The starting design was a 65-residue minibinder directed at a Uma2 family endonuclease from Granulicella. It had an aspartate-rich N-terminal stretch and met the target mainly through its helix 3, with helix 4 alongside. All structures and effects on binding were computed, and none was measured.

Target sequence: MAASTLVPLQVYLEPDYRPDCDWIDGEVKERNSGEGQHSNIQVFFIGLFLQHKREWGIRVWPEQRVQVAANRFRVPDVTLTRAIDPFEAIITVAPLLCIEVMSSEQRMSEIEERAKDYLAMGVPMVWIVDPLRRTAFVSDANGHRQVPEELAVPGTEIRVTLQEVFAELDELEGGRGASSDQ

Starting design: DDDDDDDDDDADDDDDDDDDDGTEAGALRRALRKYFRFLRRSGYPRSSSSTQYARKLFRIANAMQ

Backbone model:
């Protein structure tokens, strides 16, 4: 568990406050930086959403602060807002989607606590991606469940297959060669 | 023998200040610069597919201004 520090809300809210961290009831908790797998998956989602920005009517926000409750701020790995949502330096209008990419040091229970906050503030869906196991989960009003082939936001065109999500990571680890050709 | 070593890191520091402008494009550039630094620290060459893809995304973010 990363160290925590008490920070007054006024200081946390300053535009130049760094690093971008969760703030929970006065405590800032350092986030563990992901390894290459985490960073690769995060960049994959940035690229996916930028390529479809107009088509899907979205904005993509890597590591942007979200006020999930009066005294709780979280920083999802990737956040999608609707293009019609107001611009906010700290997001208070419930995003369309929050994505958490697990690092090797995180437990699923920590990710589930974060997802609970997003759902409680009105985010309709949370995607959770585990690069180590090559698995993915969704959390929404119907609960938390593993998805076998595709991440999708119901009622929208937003979707991606797990094969696509992990393909670039497999290239980074491609010296492994084991999944290669015929 | 020509051993092409690194680009100058000083330019990246200046770009970080520009990326704190509170815009969507700024947030994207900041995240991508963190990824560039990770790739360099981890030994990925500039020609790697990951580096080339991140550069493409950086150009897209710049065009959003």
């Amino acid at each position: 568990m990363a160290a925590s520090t008490l920070v007054p809300l006024q200081v946390y809210l300053e535009p130049d406050y760094r690093p971008d961290c969760d703030w929970i009831d006065g405590e800032v908790k350092e986030r563990n930086s992901g390894e290459g797998q985490h960073s690769n998956i995060q960049v994959f989602f940035i690229g996916l959403f930028l390529q479809h920005k107009r088509e899907w009517g979205i904005r993509v926000w890597p590591e942007q602060r979200v006020q999930v409750a009066a005294n709780r701020f979280r920083v999802p790995d990737v956040t999608l807002t609707r293009a019609i949502d107001p611009f906010e330096a700290i997001i208070t209008v419930a995003p369309l989607l929050c994505i958490e990419v697990m690092s090797s040091e995180q437990r699923m229970s920590e990710i589930e606590e974060r997802a609970k906050d997003y759902l409680a503030m009105g985010v309709p869906m949370v995607w959770i991606v585990d690069p180590l196991r090559r698995t993915a989960f969704v959390s929404d009003a119907n609960g938390h469940r593993q998805v076998p082939e595709e991440l999708a936001v119901p009622g929208t065109e937003i979707r991606v297959t797990l094969q696509e999500v992990f393909a670039e990571l497999d290239e980074l680890e491609g010296g492994r060669g084991a999944s290669s050709d015929q | 023998d020509d051993d092409d070593d690194d680009d100058d890191d000083d330019a990246d520091d200046d770009d970080d200040d520009d990326d704190d402008d509170g815009t969507e494009a700024g947030a994207l550039r900041r995240a991508l610069r963190k990824y560039f630094r990770f790739l360099r620290r981890s030994g990925y060459p500039r020609s790697s597919s990951s580096t080339q893809y991140a550069r493409k995304l950086f150009r897209i973010a710049n065009a959003m201004q």

At one end of helix 3, binder E24 formed a salt bridge with target K53, lay against R59 and W61, and hydrogen-bonded to the V60 backbone. Binder L28 rested on target L50 and P62, and binder A31 on that same proline. Further along, binder K34 paired with target E63, while binder Y35 covered target S39, N40 and V43. Binder F38 lay on target E35 and G36, loop residue Y44 on target L172, and L57 of helix 4 on target G47.

## Design 1

In this binder, E24D/K34R/Y53Q was predicted to reduce binding sharply, and no reliable pose emerged. The replacements altered the partners of target K53 and E63 while keeping their charges. Aspartate is shorter than glutamate and may have been unable to make the contacts of binder E24, although its effect was not isolated. The starting sequence remained the working design.

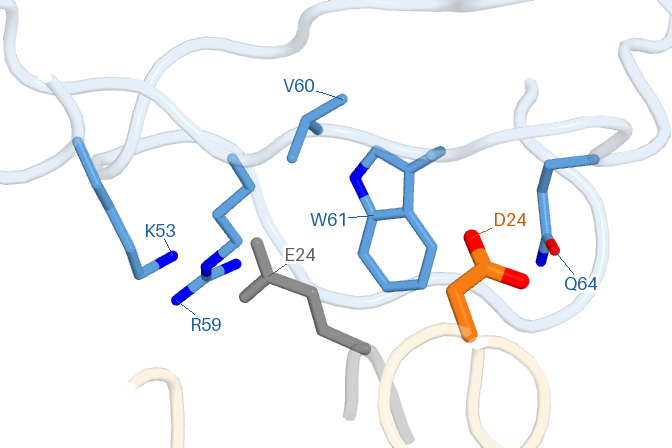
E24D laid onto the earlier pose near target K53, R59, V60 and W61, with the old side chain gray, the new one orange and target residues blue. Each close-up shows one of several predicted models, with close polar atoms joined by dashes; the text counts only contacts that most of the models share.

## Design 2

The verdict on D19A/L28I was a large predicted gain. Binder I28 kept the contacts with target L50 and P62 and added I46 and V60, suggesting that its branched shape suited this hydrophobic patch. Binder A19 lay against target D16, where an aspartate would have brought like charges together. Binder D20 also gained a salt bridge with target R65, and binder R30 no longer sat near the like charge of target R18. Either replacement could have contributed, and both entered the working design.

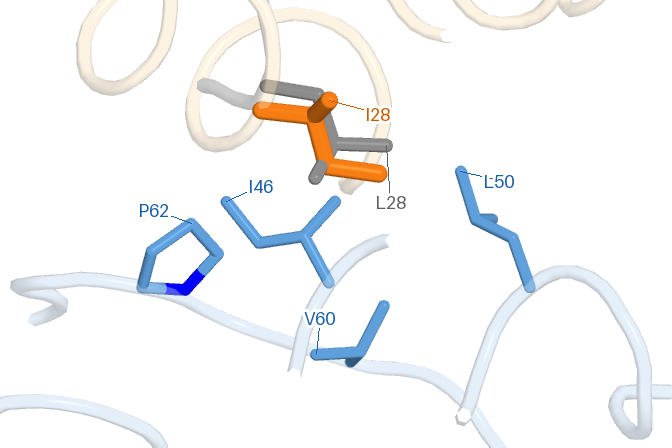
L28I with target I46, L50, V60 and P62.

## Design 3

Predicted affinity after Y35F/S50L was essentially unchanged. Binder F35 still covered target S39, N40 and V43 but could not hydrogen-bond to N40. Binder L50 gave up the serine's hydrogen bond to target E168 and only grazed the surface. Neither bond appeared essential here, and the replacements were not kept.

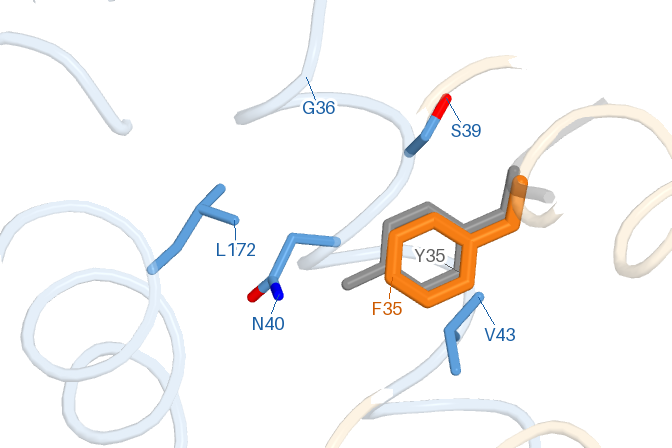
Y35F with target S39, N40 and V43.

## Design 4

I28M/F38M was predicted to weaken binding greatly, leaving the binder without a dependable placement. Flexible methionines replaced the branched side chain in the target's I46/L50 patch and the ring over target G36. Either may have fitted less well, and both were discarded.

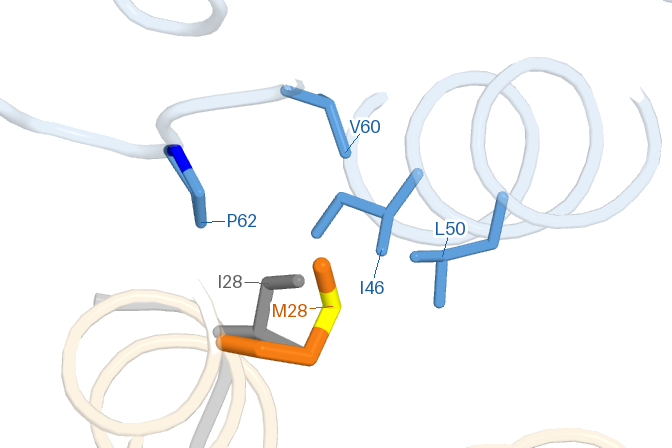
I28M with target I46, L50, V60 and P62.

## Design 5

A19G/I60M was neutral in the predictions. Binder G19 lost the alanine's contact with target D16, and binder M60 brushed target L50 much as isoleucine had. Binder Y44 also slipped off target L172. The alanine's packing therefore seemed to matter little, and the working design stood.

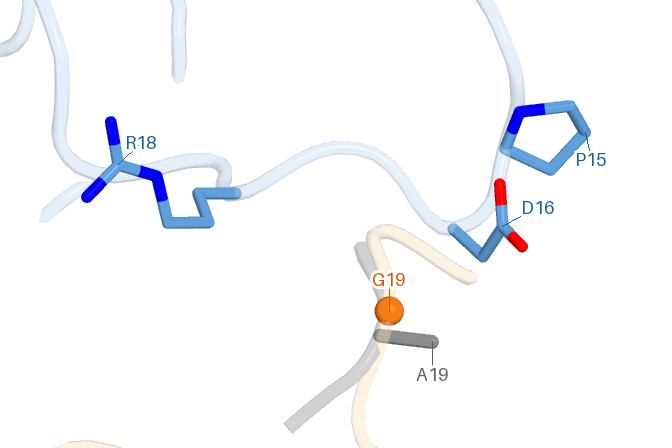
A19G with target P15, D16 and R18.

## Design 6

Expected affinity fell steeply after L32G/Y44L/P45V, and the pose became uncertain. Glycine removed the binder side chain resting on target V43 and may have destabilized helix 3. The other replacements removed the ring near target L172 and the adjacent proline, which restricts loop motion. Their effects could not be separated, and none was retained.

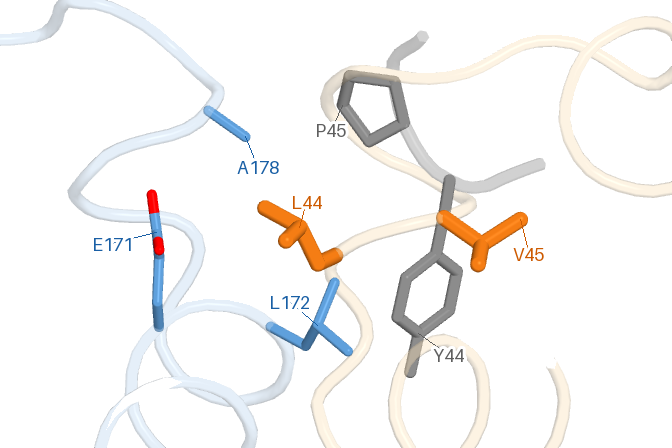
Y44L/P45V laid onto the earlier pose near target E171, L172 and A178.

## Design 7

D15N/E24Q/F38Y did not appreciably alter predicted binding. Binder Q24 lost the salt bridge with target K53 but kept the packing on R59 and W61 and the hydrogen bond to the V60 backbone. This suggested that length and hydrogen bonding mattered more than charge at this position. Binder Y38 stayed over target G36, and N15 made no lasting contact. The working design was unchanged.

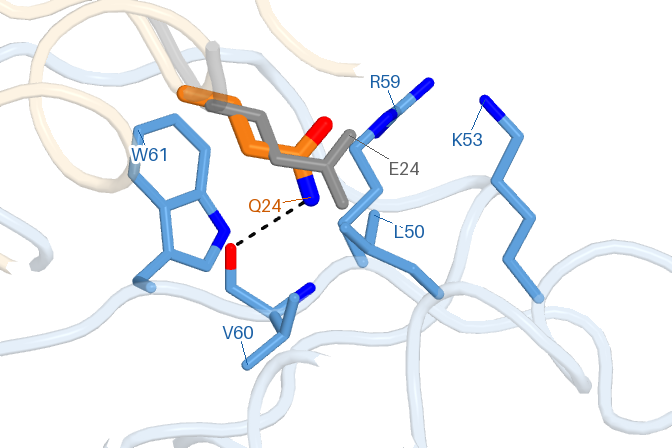
E24Q with target K53, R59, V60 and W61.

## Design 8

D18G/A27G/L32V registered as a predicted loss. Binder G27 scarcely reached target P62, and the shorter V32 no longer met target V43; position 18 had no stable contact either way. Thinner packing along helix 3 was a plausible cause, as was the weaker helix preference of glycine and valine. The design was set aside.

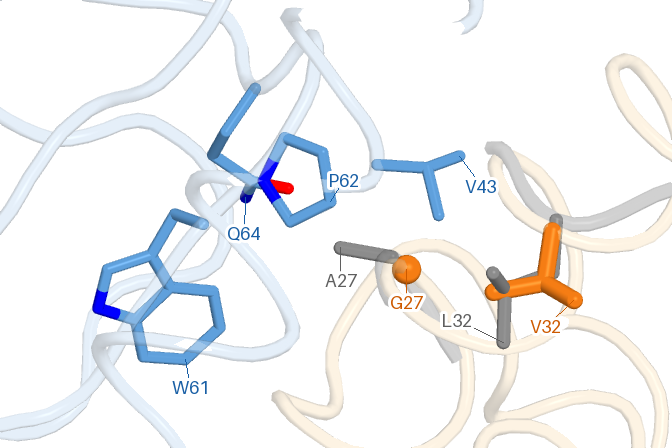
A27G/L32V with target V43, W61 and P62.

## Design 9

Modelled affinity improved after A31L/F38W/S49P. Where alanine had touched only target P62, binder L31 also reached Q42, I46 and E63, apparently filling spare room. Binder W38 kept a ring over target G36, whose lack of a side chain lets flat groups lie close. The gain came despite lost hydrogen bonds from binder positions 49 and 50 to target E171 and E168. Leucine offered the clearest explanation but was not tested alone, and all three replacements joined the working design.

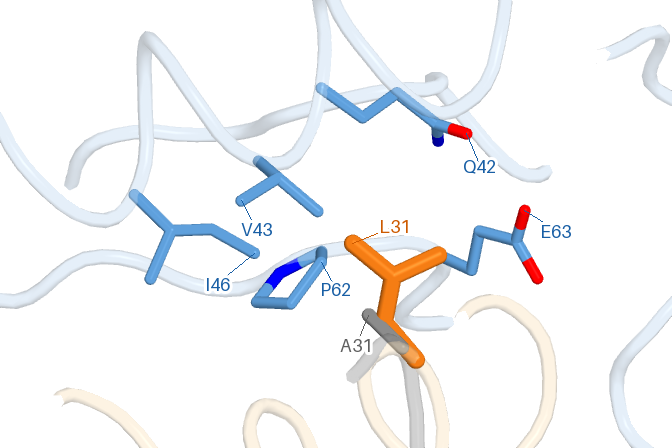
A31L with target Q42, I46, P62 and E63.

## Design 10

K34L/Y44V was predicted to reduce binding. Binder L34 could not form the salt bridge with target E63, and the small V44 did not reach target L172. Binder R30 also lost a hydrogen bond to target Q64. Since the L172 contact had lapsed harmlessly in design 5, the missing salt bridge was a reasonable suspect. Neither replacement was kept.

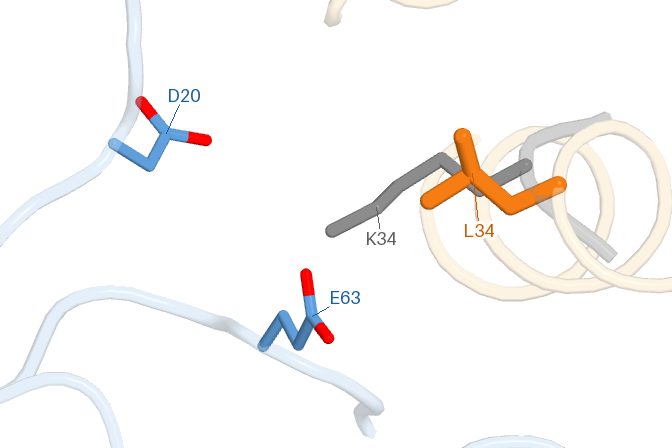
K34L with target D20 and E63.

## Design 11

The computed result for D15V/Y35K/Y44L was a large loss. Binder K35 still touched target S39 and V43 but no longer engaged N40, and a charged chain probably covered this surface less well than a ring. Binder L44 lost contact with target L172, and position 15 lost a backbone hydrogen bond to target R18. With several possible causes, the set was dropped whole.

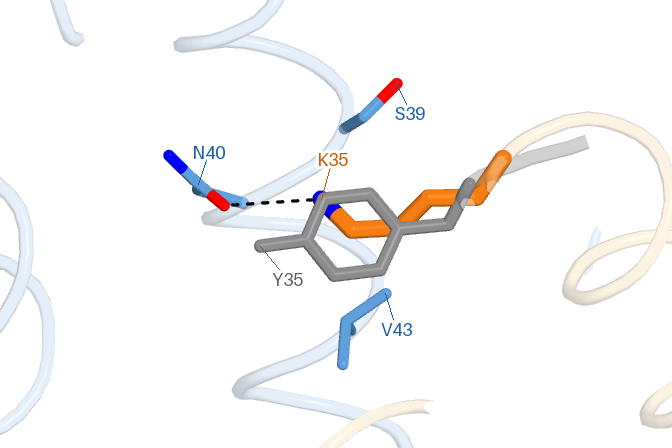
Y35K with target S39, N40 and V43.

## Design 12

After L31F/P49F/L57Y, predicted affinity stayed about level. Binder F31 added target V43 to its contacts, F49 lay on target E171 and L172, and Y57 extended to target L50 and hydrogen-bonded to Q51. Binder I28, however, lost target I46 and V60. The larger rings may have traded central packing for peripheral contacts, and they were not adopted.

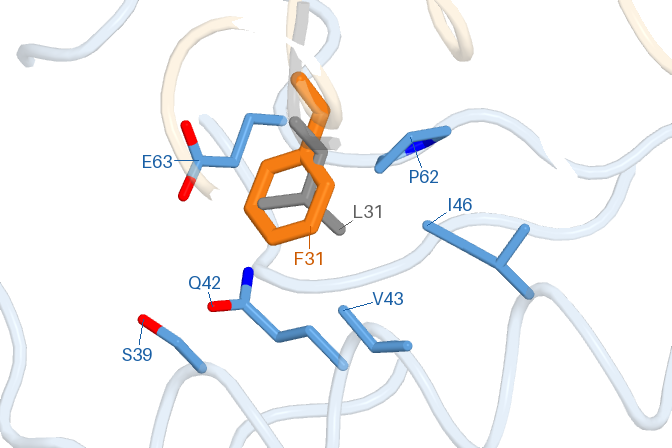
L31F with target Q42, V43, I46, P62 and E63.

## Design 13

Y35F/F36Y had little effect on modelled binding. As in design 3, binder F35 kept its packing while losing the hydrogen bond to target N40, again pointing to the ring as the useful feature. Binder position 36 made no sustained contact with either side chain. The working design was retained.

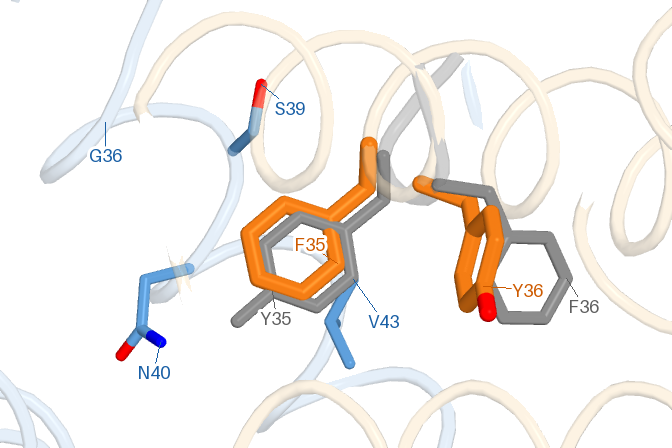
Y35F/F36Y with target G36, S39, N40 and V43.

## Design 14

E24W/K34H/Y53I produced a large predicted loss and no trustworthy pose. Tryptophan was probably ill suited to the slim polar side chain's place beside target R59 and W61. Histidine, shorter than lysine and mostly uncharged, would be a poor partner for target E63. Binder Y53, which had rested on target V43, changed too, so the cause remained open. None was carried forward.

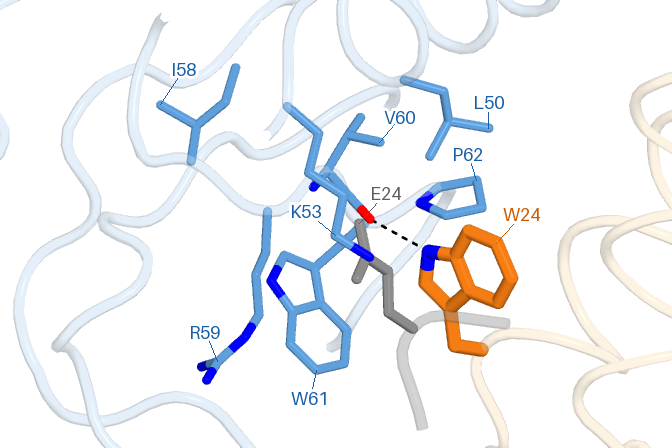
E24W with target K53, R59, V60 and W61.

## Design 15

Predicted affinity dropped markedly after E24S/I28L/L31K, and the binder could not be placed with confidence. Serine was likely too short to reproduce the contacts of binder E24. Position 28 reverted to leucine, and lysine put a charge beside hydrophobic target I46 and P62. Any of these could have contributed, and the working design stood.

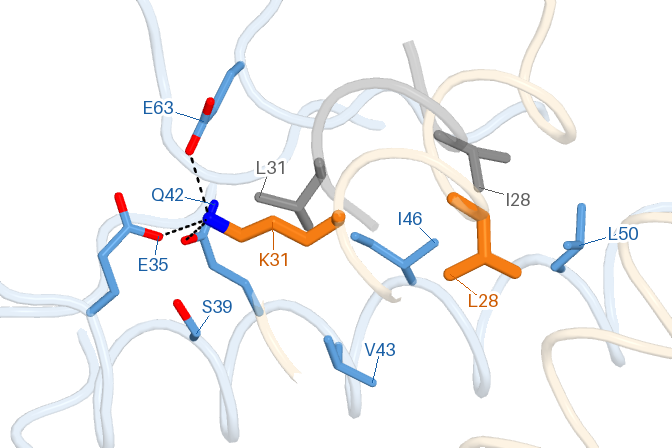
I28L/L31K with target Q42, I46, L50 and E63.

## Design 16

In this binder, D14S/D20G/Y53L was predicted to boost binding. Binder L53 kept the contact with target V43, S14 made no persistent contact, and G20 gave up a hydrogen bond to target Q64 and only skimmed P15. Binder P49 gained packing on target E171, while I28 lost V60 and R30 lost its bond to Q64. These contacts did not readily explain the gain, though removing negative charge near a partly acidic surface may have helped. This became the working design.

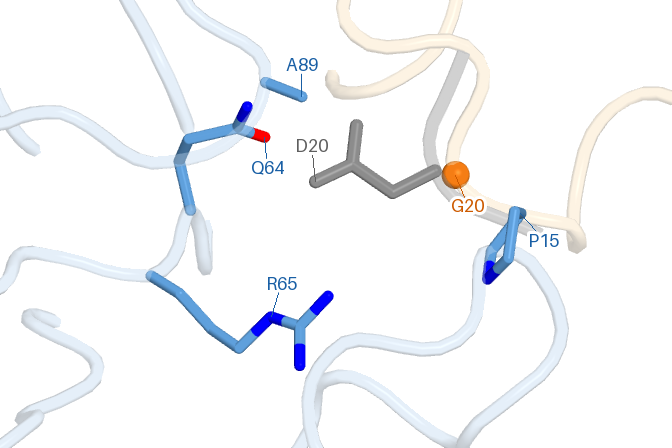
D20G with target P15, Q64 and R65.

## Design 17

The verdict on T23S/Y35F/S50L was a large predicted loss. Binder S23, like threonine, hardly met target W61. Binder L50 now pressed on target N40 and V43, while F35 lost N40 altogether. Binder L32, W38 and P49 lost target V43, L172 and E171, respectively. Y35F/S50L had been neutral in design 3, so the outcome presumably reflected T23S or the intervening replacements, perhaps through crowding around target V43. The set was not kept.

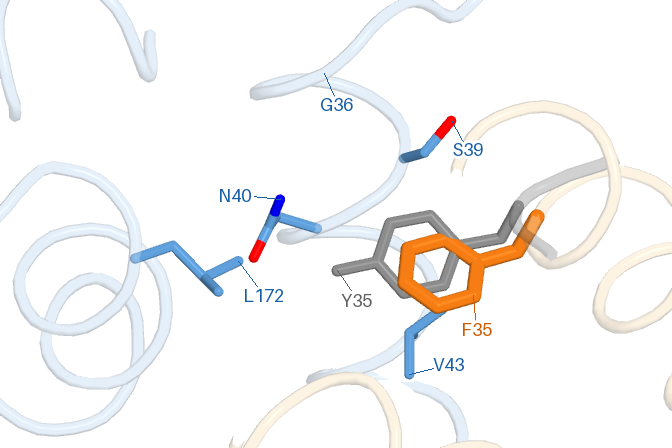
Y35F with target S39, N40 and V43.

## Final design and target preferences

Design 16 was the best overall, with a confidently modelled interface and far stronger predicted binding than the start. It carried D14S/D19A/D20G/L28I/A31L/F38W/S49P/Y53L.

Final design: DDDDDDDDDDADDSDDDDAGDGTEAGAIRRLLRKYFRWLRRSGYPRSSPSTQLARKLFRIANAMQ

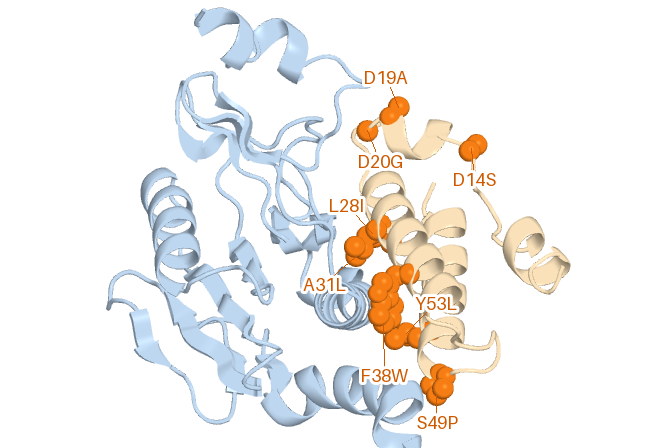
The final complex, with the target pale blue, the binder pale orange and side chains that differ from the start shown as orange spheres.

Because replacements were always made in groups, preferences at single positions remained inferences. The predictions favored a hydrophobic face on binder helix 3: I28 on target I46, L50 and P62, leucine or phenylalanine at 31 near target Q42 and P62, A27 on that proline, and L32 on target V43. They favored aromatic rings at binder 35, over target S39, N40 and V43, and at 38, over target G36. Polar contacts flanked this core, with glutamate or glutamine at binder 24 reaching the target V60 backbone and K34 pairing with target E63. At the edges, the best design kept Y44 against target L172 and R176 and L53 against target V43, and had fewer N-terminal aspartates.

The predictions disfavored designs with a shorter or much bulkier side chain at binder 24, methionines at 28 and 38, lysine at 31 or 35, glycine at 27 or 32, or replacements of K34 or Y44. Added bulk on helix 4 brought no predicted benefit.